Designing an antibody Fv against an actinomycete carrier domain

This site posed a problem of mixed chemistry. Its helices and loops displayed methionines, leucines and an isoleucine right beside acidic side chains, so a binder had to cover a greasy surface without burying charges that had no partner.

The target was a carrier domain-containing protein from Actinomycetes: MSATTPAPVASSAPWDPRFEQVLRGALRLLSPGDVLAPDTCLSAAGMDSMSTIDTLMQLEDIYEVTFPDDRLTGETFATPGALWAVLGELRAAG

The starting Fv was: VH: EVQLVESGGGLVQPGGSLRLSCAASGFTSGDPVLHWVRQAPGKGLEWVASINPESGSTSYADSVKGRFTISADTSKNTAYLQMNSLRAEDTAVYYCARPGGFWIPDILFDYWGQGTLVTVSS VL: DIQMTQSPSSLSASVGDRVTITCRASQSVRIFLAWYQQKPGKAPKLLIYSASSLQSGVPSRFSGSRSGTDFTLTISSLQPEDFATYYCQQFYSSPWTFGQGTKVEIK

Folding the sequences together gives this model.
Amino acid sequence: MSATTPAPVASSAPWDPRFEQVLRGALRLLSPGDVLAPDTCLSAAGMDSMSTIDTLMQLEDIYEVTFPDDRLTGETFATPGALWAVLGELRAAG
Amino acid sequence: EVQLVESGGGLVQPGGSLRLSCAASGFTSGDPVLHWVRQAPGKGLEWVASINPESGSTSYADSVKGRFTISADTSKNTAYLQMNSLRAEDTAVYYCARPGGFWIPDILFDYWGQGTLVTVSS
Amino acid sequence: DIQMTQSPSSLSASVGDRVTITCRASQSVRIFLAWYQQKPGKAPKLLIYSASSLQSGVPSRFSGSRSGTDFTLTISSLQPEDFATYYCQQFYSSPWTFGQGTKVEIK
């Protein structure tokens, strides 16, 4: 129970802390002190074929959305900004 | 040109050990994950294990957990499958395979080696 | 684990025939399904990814489609070089499971 630290980035991040927590779980090449920016290249930060689908499933569960098939693209998963934008569209529609 | 070359197969007794190698060359795509897939004689395909050599992430089929260990040496562009406590049902051609450069949704098995035969027999 | 059930297990067809192979997932795999062709003594070759996308260098007579958890590989006009065993494989959830295969033979 102990080590959940509020991320200082949460107050300045364009997304809520749950989104960042999910992404950082998949980004094994990103150091804990590195900033996760809207334009961070997710693949360069360690996202791969094994973690991308897991990330999708976690986000769909947390935010109670379903990504349409035409949004399951490299563009959507290129950066946190792109992914958050699509997620925001889906939350607003639902 | 992209190549995957397996080696290290052979005949081994039950309970024995064997180490397979998969040497990769010519890859320019972004997804570095490597997989082992096996095919018992006359049977279908079964995924065995995967590794991301950059992050160190691994995963294993239940049938091999605790007996097989996947590893990689990035300086040699080579992945390894250490197979311990071998059983007759591990007899198969073992392929290594890699995604082809699509990152999401990724094709897990776009490039394949030619396979190396492991026979586990008394 | 997600089970992939292929049908038929084998079929015989003539050159020029339309051939259809079906794969059913035990639960949703979304579009995360691939089709492979394997000839005897050879490694599998990727034909279709993401349920319906044709891999580079694969002839256009091959196509894939999805309806819910049912996936179909179609060969619109069978050629002599299409003798092979065909496998579907889901890549939605580990373990990455394959169908049991469909052997296509010339009549």

All structures and binding outcomes here were computed, and none came from an assay. Numbering runs sequentially along each chain rather than by an antibody scheme. Binder residues are marked VH or VL, and unmarked residues are the target's. Each trial was compared with the parent sequence, meaning the best design up to that point.

1. With VH E54R and VH L108T present, the hold on the target was predicted to tighten. In CDR-H2, VH Glu54 had only grazed Leu29, whereas arginine hydrogen-bonded to the Ser43 backbone. VH Thr108 gave up a marginal contact with Ser49, and VH Ile104 gained packing against Ile53 and Leu72. Swapping an acid for a base plausibly suited this acidic target. Both mutations were carried forward.

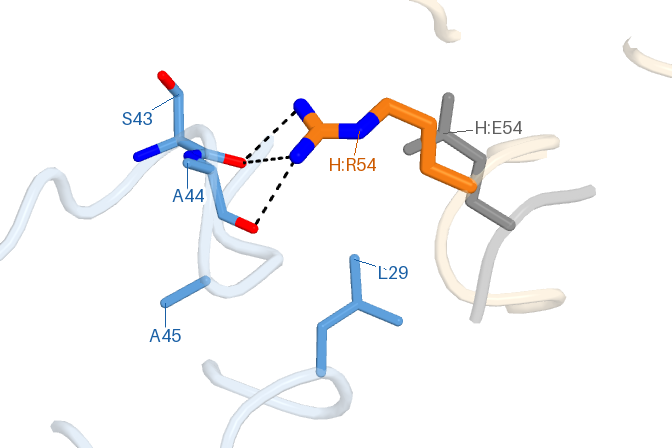
VH E54R near Leu29, Ser43, Ala44 and Ala45, with the old side chain gray, the new one orange and target residues blue. Dashes in these pictures mark polar contacts in a single prediction; the text follows the consensus of the predictions, so the two can differ.

2. According to the model, VH S57G with VL R30F likely diminished binding greatly. VH Ser57 had hydrogen-bonded to Arg28, while VL Arg30 in CDR-L1 had paired with Glu60 and bonded to the Phe67 backbone. Neither replacement side chain could do that polar work. No reliable pose emerged, and the parent stayed.

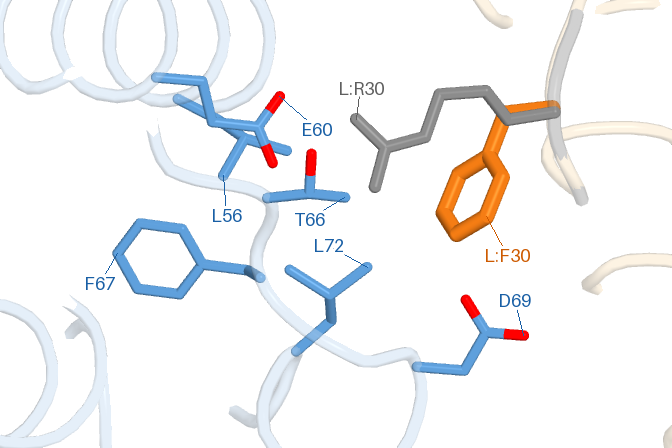
VL R30F, overlaid on the parent's pose, near Glu60, Phe67 and Asp69.

3. VH D31Y and VL Y92N made predicted binding weaker. VH Asp31 in CDR-H1 had hydrogen-bonded to Ser49, but tyrosine found no lasting partner. In CDR-L3, VL Tyr92 had rested against Met57, which the smaller, polar asparagine only brushed. Either loss could have mattered, and the pair was dropped.

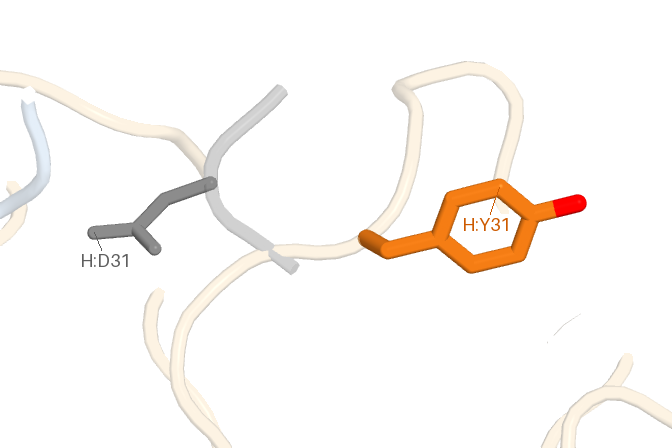
VH D31Y, with the old binder overlaid on the new pose and no target residue close enough to draw.

4. VH V33P and VL F32D, compared with the parent sequence, produced far looser modelled binding, with no dependable pose. VH Val33 had lain against Asp48 and Met50, and VL Phe32 against Ile53 and Leu72. A carboxylate on that greasy patch was probably costly, and proline may have distorted CDR-H1. Neither was kept.

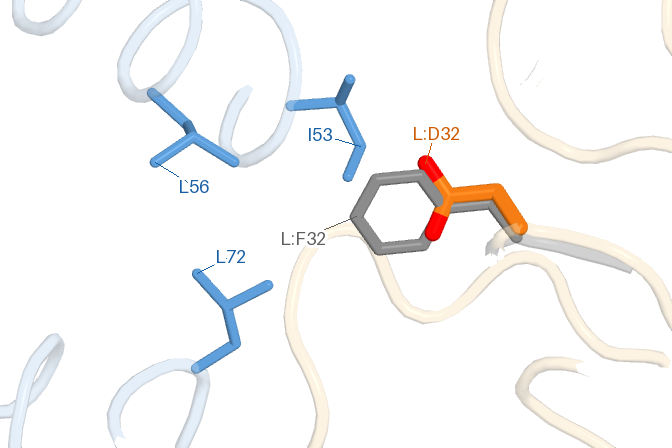
VL F32D, overlaid on the parent's pose, beside Ile53, Leu56 and Leu72.

5. Given VH V33R and VH G101A, the binder's grip was expected to tighten. VH Arg33 kept valine's packing on Asp48 and Met50 and added a salt bridge to Asp48. Its hydrocarbon stem and charged tip seemed well matched to a methionine beside an acid. VH position 101 made no stable contact before or after, though an indirect effect was possible. Both mutations joined the parent.

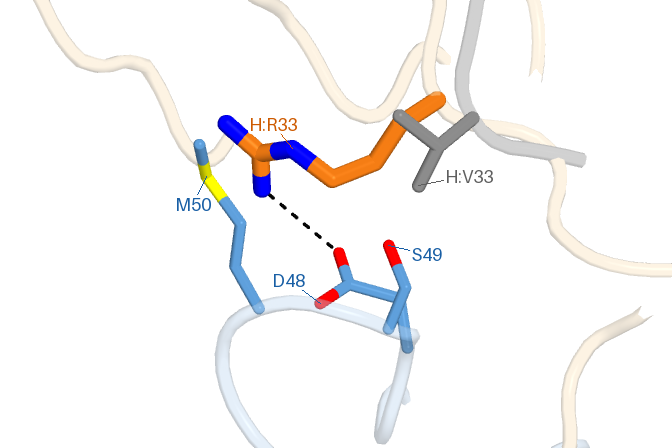
VH V33R beside Asp48, Ser49 and Met50.

6. The model suggested that VH S50Y with VH S57D likely reduced binding. VH Tyr50 reached Met50 no better than serine had, and VH Asp57 lost the contact with Arg28 despite its complementary charge. The pose shifted, parting VH Asp31 from Ser49 and VH Arg33 from Met50. The pair was rejected.

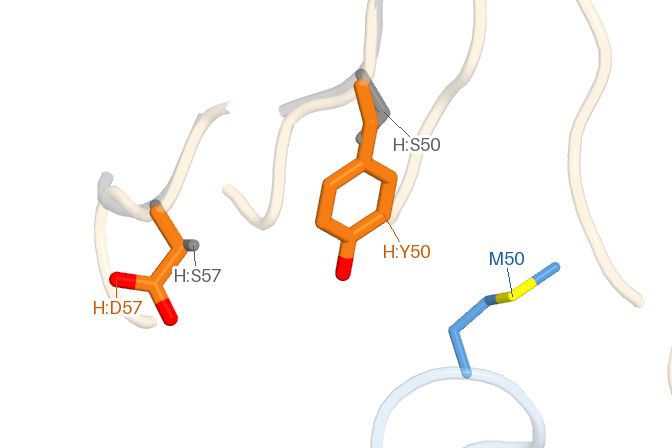
VH S57D and VH S50Y with Met50, the old binder overlaid on the new pose.

7. VH P99H and VL I31F made computed binding much stronger. VL Ile31 had packed against Asp69, and the broader phenylalanine also covered Leu72. VH His99 lost proline's faint contact with Ser49, while further along CDR-H3, VH Trp103 left Gly74 and settled against Ser43, Met47 and Asp48. Extra nonpolar coverage, a rearranged loop or both could have explained the gain. This became the parent sequence.

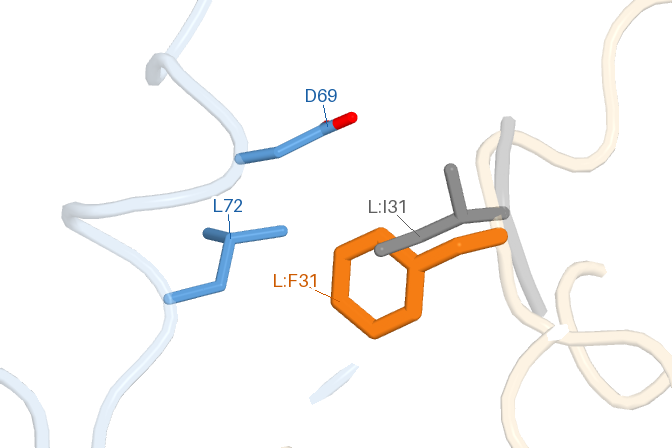
VL I31F beside Asp69 and Leu72.

8. Relative to the new parent, VH R33F and VH P105Y gave far looser predicted binding. VH Phe33 still lay against Asp48 and Met50 but could not form the salt bridge. VH Tyr105 traded proline's slight touch on Leu72 for a hydrogen bond to the Asp69 backbone, and VH Trp103 left Ser43 and Met47. The new bond apparently did not cover those losses, and the parent stood.

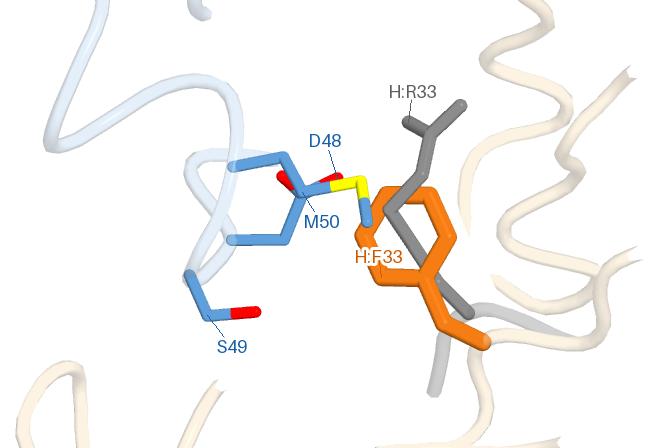
VH R33F beside Asp48, Ser49 and Met50.

9. With VH R33F and VL F32I in place, the hold was predicted to loosen sharply. The Asp48 salt bridge disappeared again, and VL Ile32 failed to keep the ring's contacts with Ile53 and Leu72. Being hydrophobic seemed insufficient there without the reach of phenylalanine. Both were discarded.

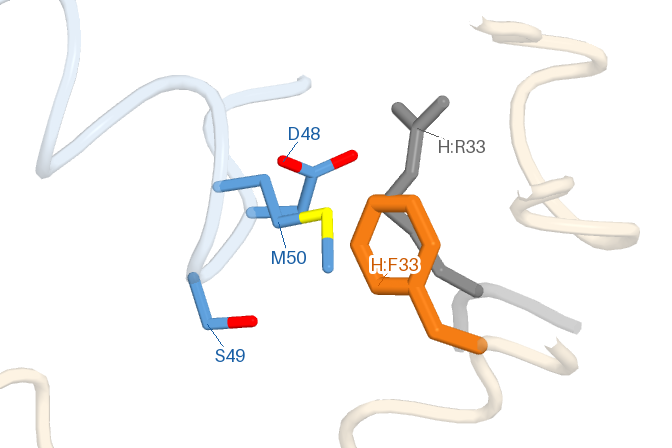
VH R33F with Asp48, Ser49 and Met50 around it.

10. Going by the model, VH P32Y with VH I107G likely weakened binding a great deal. VH Pro32 had merely skimmed Asp48, and tyrosine made no steady contact. VH Ile107 had covered Ser49 and Ile53, which glycine left bare. Lost packing and altered loop flexibility were both plausible causes. The parent was retained.

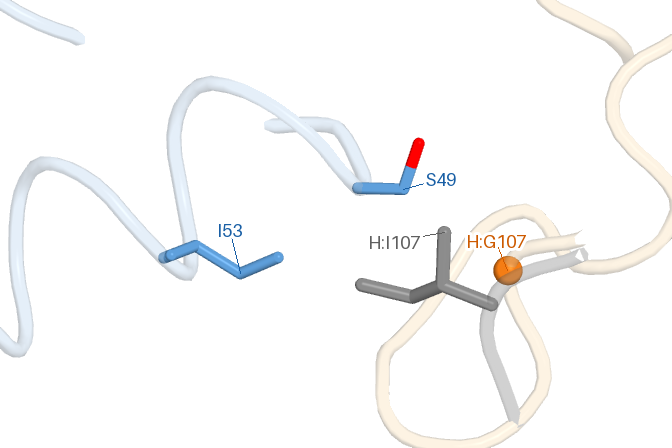
VH I107G beside Ser49 and Ile53.

11. VH S50V and VH G56S made expected binding much weaker. The original CDR-H2 residues had only grazed Met50 and Arg28, respectively, and their replacements held neither. Such small direct changes did not explain the result, although VH Trp47 also lost Met50 and VH Trp103 lost Ser43 and Met47. Neither mutation was adopted.

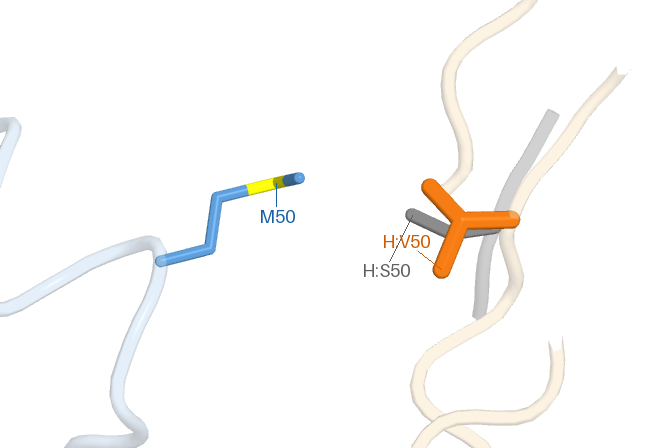
VH S50V near Met50.

12. VL R30S and VL F31N, set against the parent sequence, produced far looser modelled binding and no trustworthy pose. VL Arg30 had bridged Glu60 and Asp69 and bonded to the Phe67 backbone, while VL Phe31 had covered Asp69 and Leu72. Short polar side chains presumably supplied neither the charge nor the surface. The parent stayed.

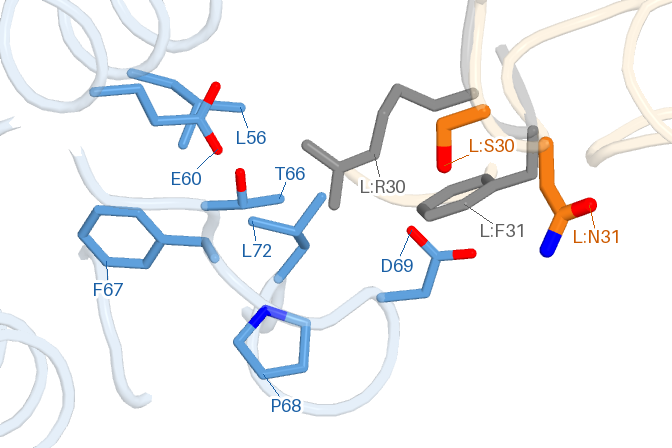
VL R30S and VL F31N, overlaid on the parent's pose, near Glu60, Phe67, Asp69 and Leu72.

13. Once VH N52K and VH R54G were introduced, the grip was computed to slacken greatly, and the binder could not be placed with confidence. VH Asn52 had hydrogen-bonded to Asp48, while VH Arg54 by then only brushed Leu29, Ser43 and Ala44. Lysine offered Asp48 an opposite charge but may have been too long for the space. Both were dropped.

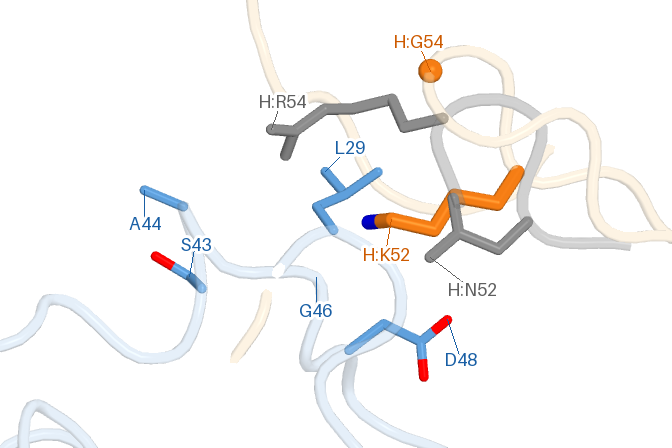
VH N52K and VH R54G near Leu29, Ser43, Ala44 and Asp48.

14. The model indicated that VH S50G with VH I104L likely cut binding substantially. VH Gly50 lost serine's marginal contact with Met50. VH Leu104 kept isoleucine's packing on Thr52 and Phe77 but exchanged Leu72 for Thr73. Side-chain branching may have mattered, though these modest changes hardly accounted for so large a drop. The pair was not kept.

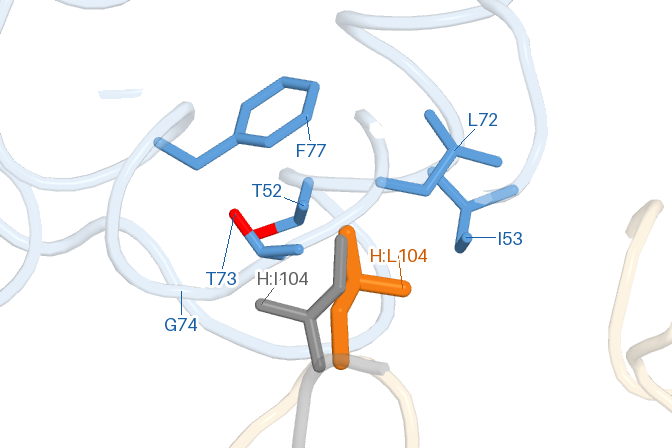
VH I104L among Thr52, Ile53, Leu72, Thr73 and Phe77.

15. VL F91I and VL S94A made predicted binding weaker. These CDR-L3 positions only skimmed Ile53 and Met50, respectively, both before and after. The effect was probably indirect, since VH Arg33 lost packing on Asp48 and VH Trp103 slid from Ser43 and Met47 to Gly74. The parent remained.

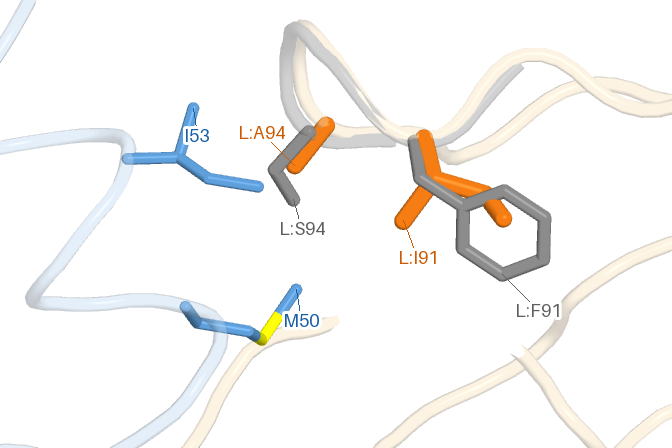
VL F91I and VL S94A near Met50 and Ile53.

16. Compared with the parent sequence, VH S57R and VL Y92G gave much looser computed binding, without a credible pose. VH Ser57 had sat against Arg28, where another arginine risked repulsion. Glycine removed the VL Tyr92 ring that had covered Ile53 and Met57. Both mutations were rejected.

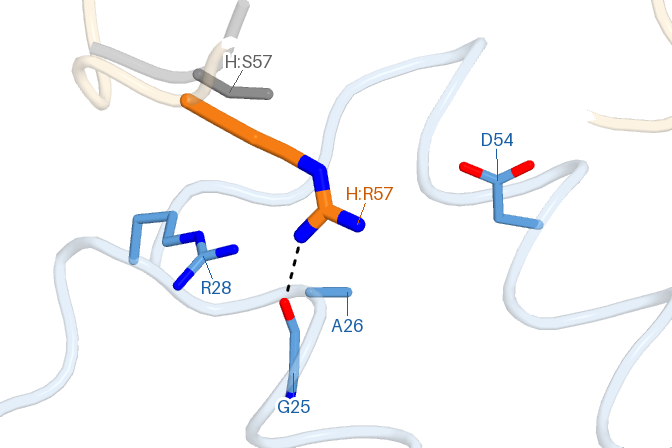
VH S57R near Gly25, Ala26, Arg28 and Asp54.

17. With VH R33V and VL F32I present, the hold was predicted to loosen. VH Val33 preserved packing on Asp48 and Met50 without the salt bridge, and VL Ile32 lost Leu72 and scarcely reached Ile53. The drop was smaller than in trial 9, which differed only at VH position 33, suggesting that valine was better tolerated there than phenylalanine. The parent was kept.

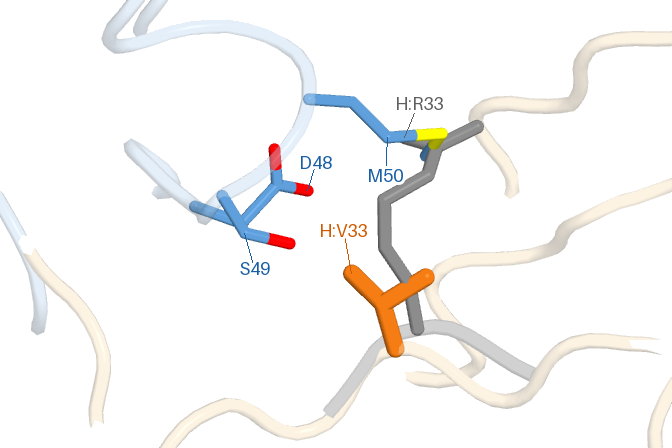
VH R33V beside Asp48, Ser49 and Met50.

The best design overall came from trial 7 and carried VH V33R, E54R, P99H, G101A and L108T, plus VL I31F. It was predicted to bind far better than the starting Fv, with a confidently modelled interface.

Its sequence was: VH: EVQLVESGGGLVQPGGSLRLSCAASGFTSGDPRLHWVRQAPGKGLEWVASINPRSGSTSYADSVKGRFTISADTSKNTAYLQMNSLRAEDTAVYYCARHGAFWIPDITFDYWGQGTLVTVSS VL: DIQMTQSPSSLSASVGDRVTITCRASQSVRFFLAWYQQKPGKAPKLLIYSASSLQSGVPSRFSGSRSGTDFTLTISSLQPEDFATYYCQQFYSSPWTFGQGTKVEIK

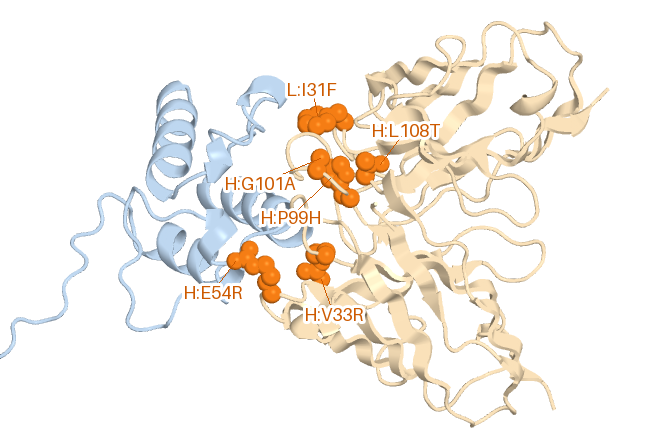
The whole final complex, with the target pale blue, the binder pale orange and side chains that differ from the start as orange spheres.

Because mutations came in pairs, the preferences at individual positions remain inferences. The predictions favored positive partners for the target's acids: VH Arg33 at Asp48, VL Arg30 at Glu60 and Asp69, and framework VL Arg66 at Asp69. They also favored compact polar residues, with VH Asn52 at Asp48, VH Asp31 at Ser49 and VH Ser57 beside Arg28.

Over the greasy patch of Ile53, Met57 and Leu72, the predictions favored the aromatic rings of VL Phe31, Phe32 and Tyr92. CDR-H3 supplied the rest of that coverage, with VH Ile104 on Thr52, Leu72 and Phe77, VH Ile107 on Ser49 and Ile53, and VH Trp103 against Ser43, Met47 and Asp48. Changes to avoid, by the same predictions, were removing the salt-bridging arginines, shrinking the VL rings or making them polar, putting a charge at VH position 57, and replacing VH Ser50, whose three substitutes all appeared in designs with weaker modelled binding.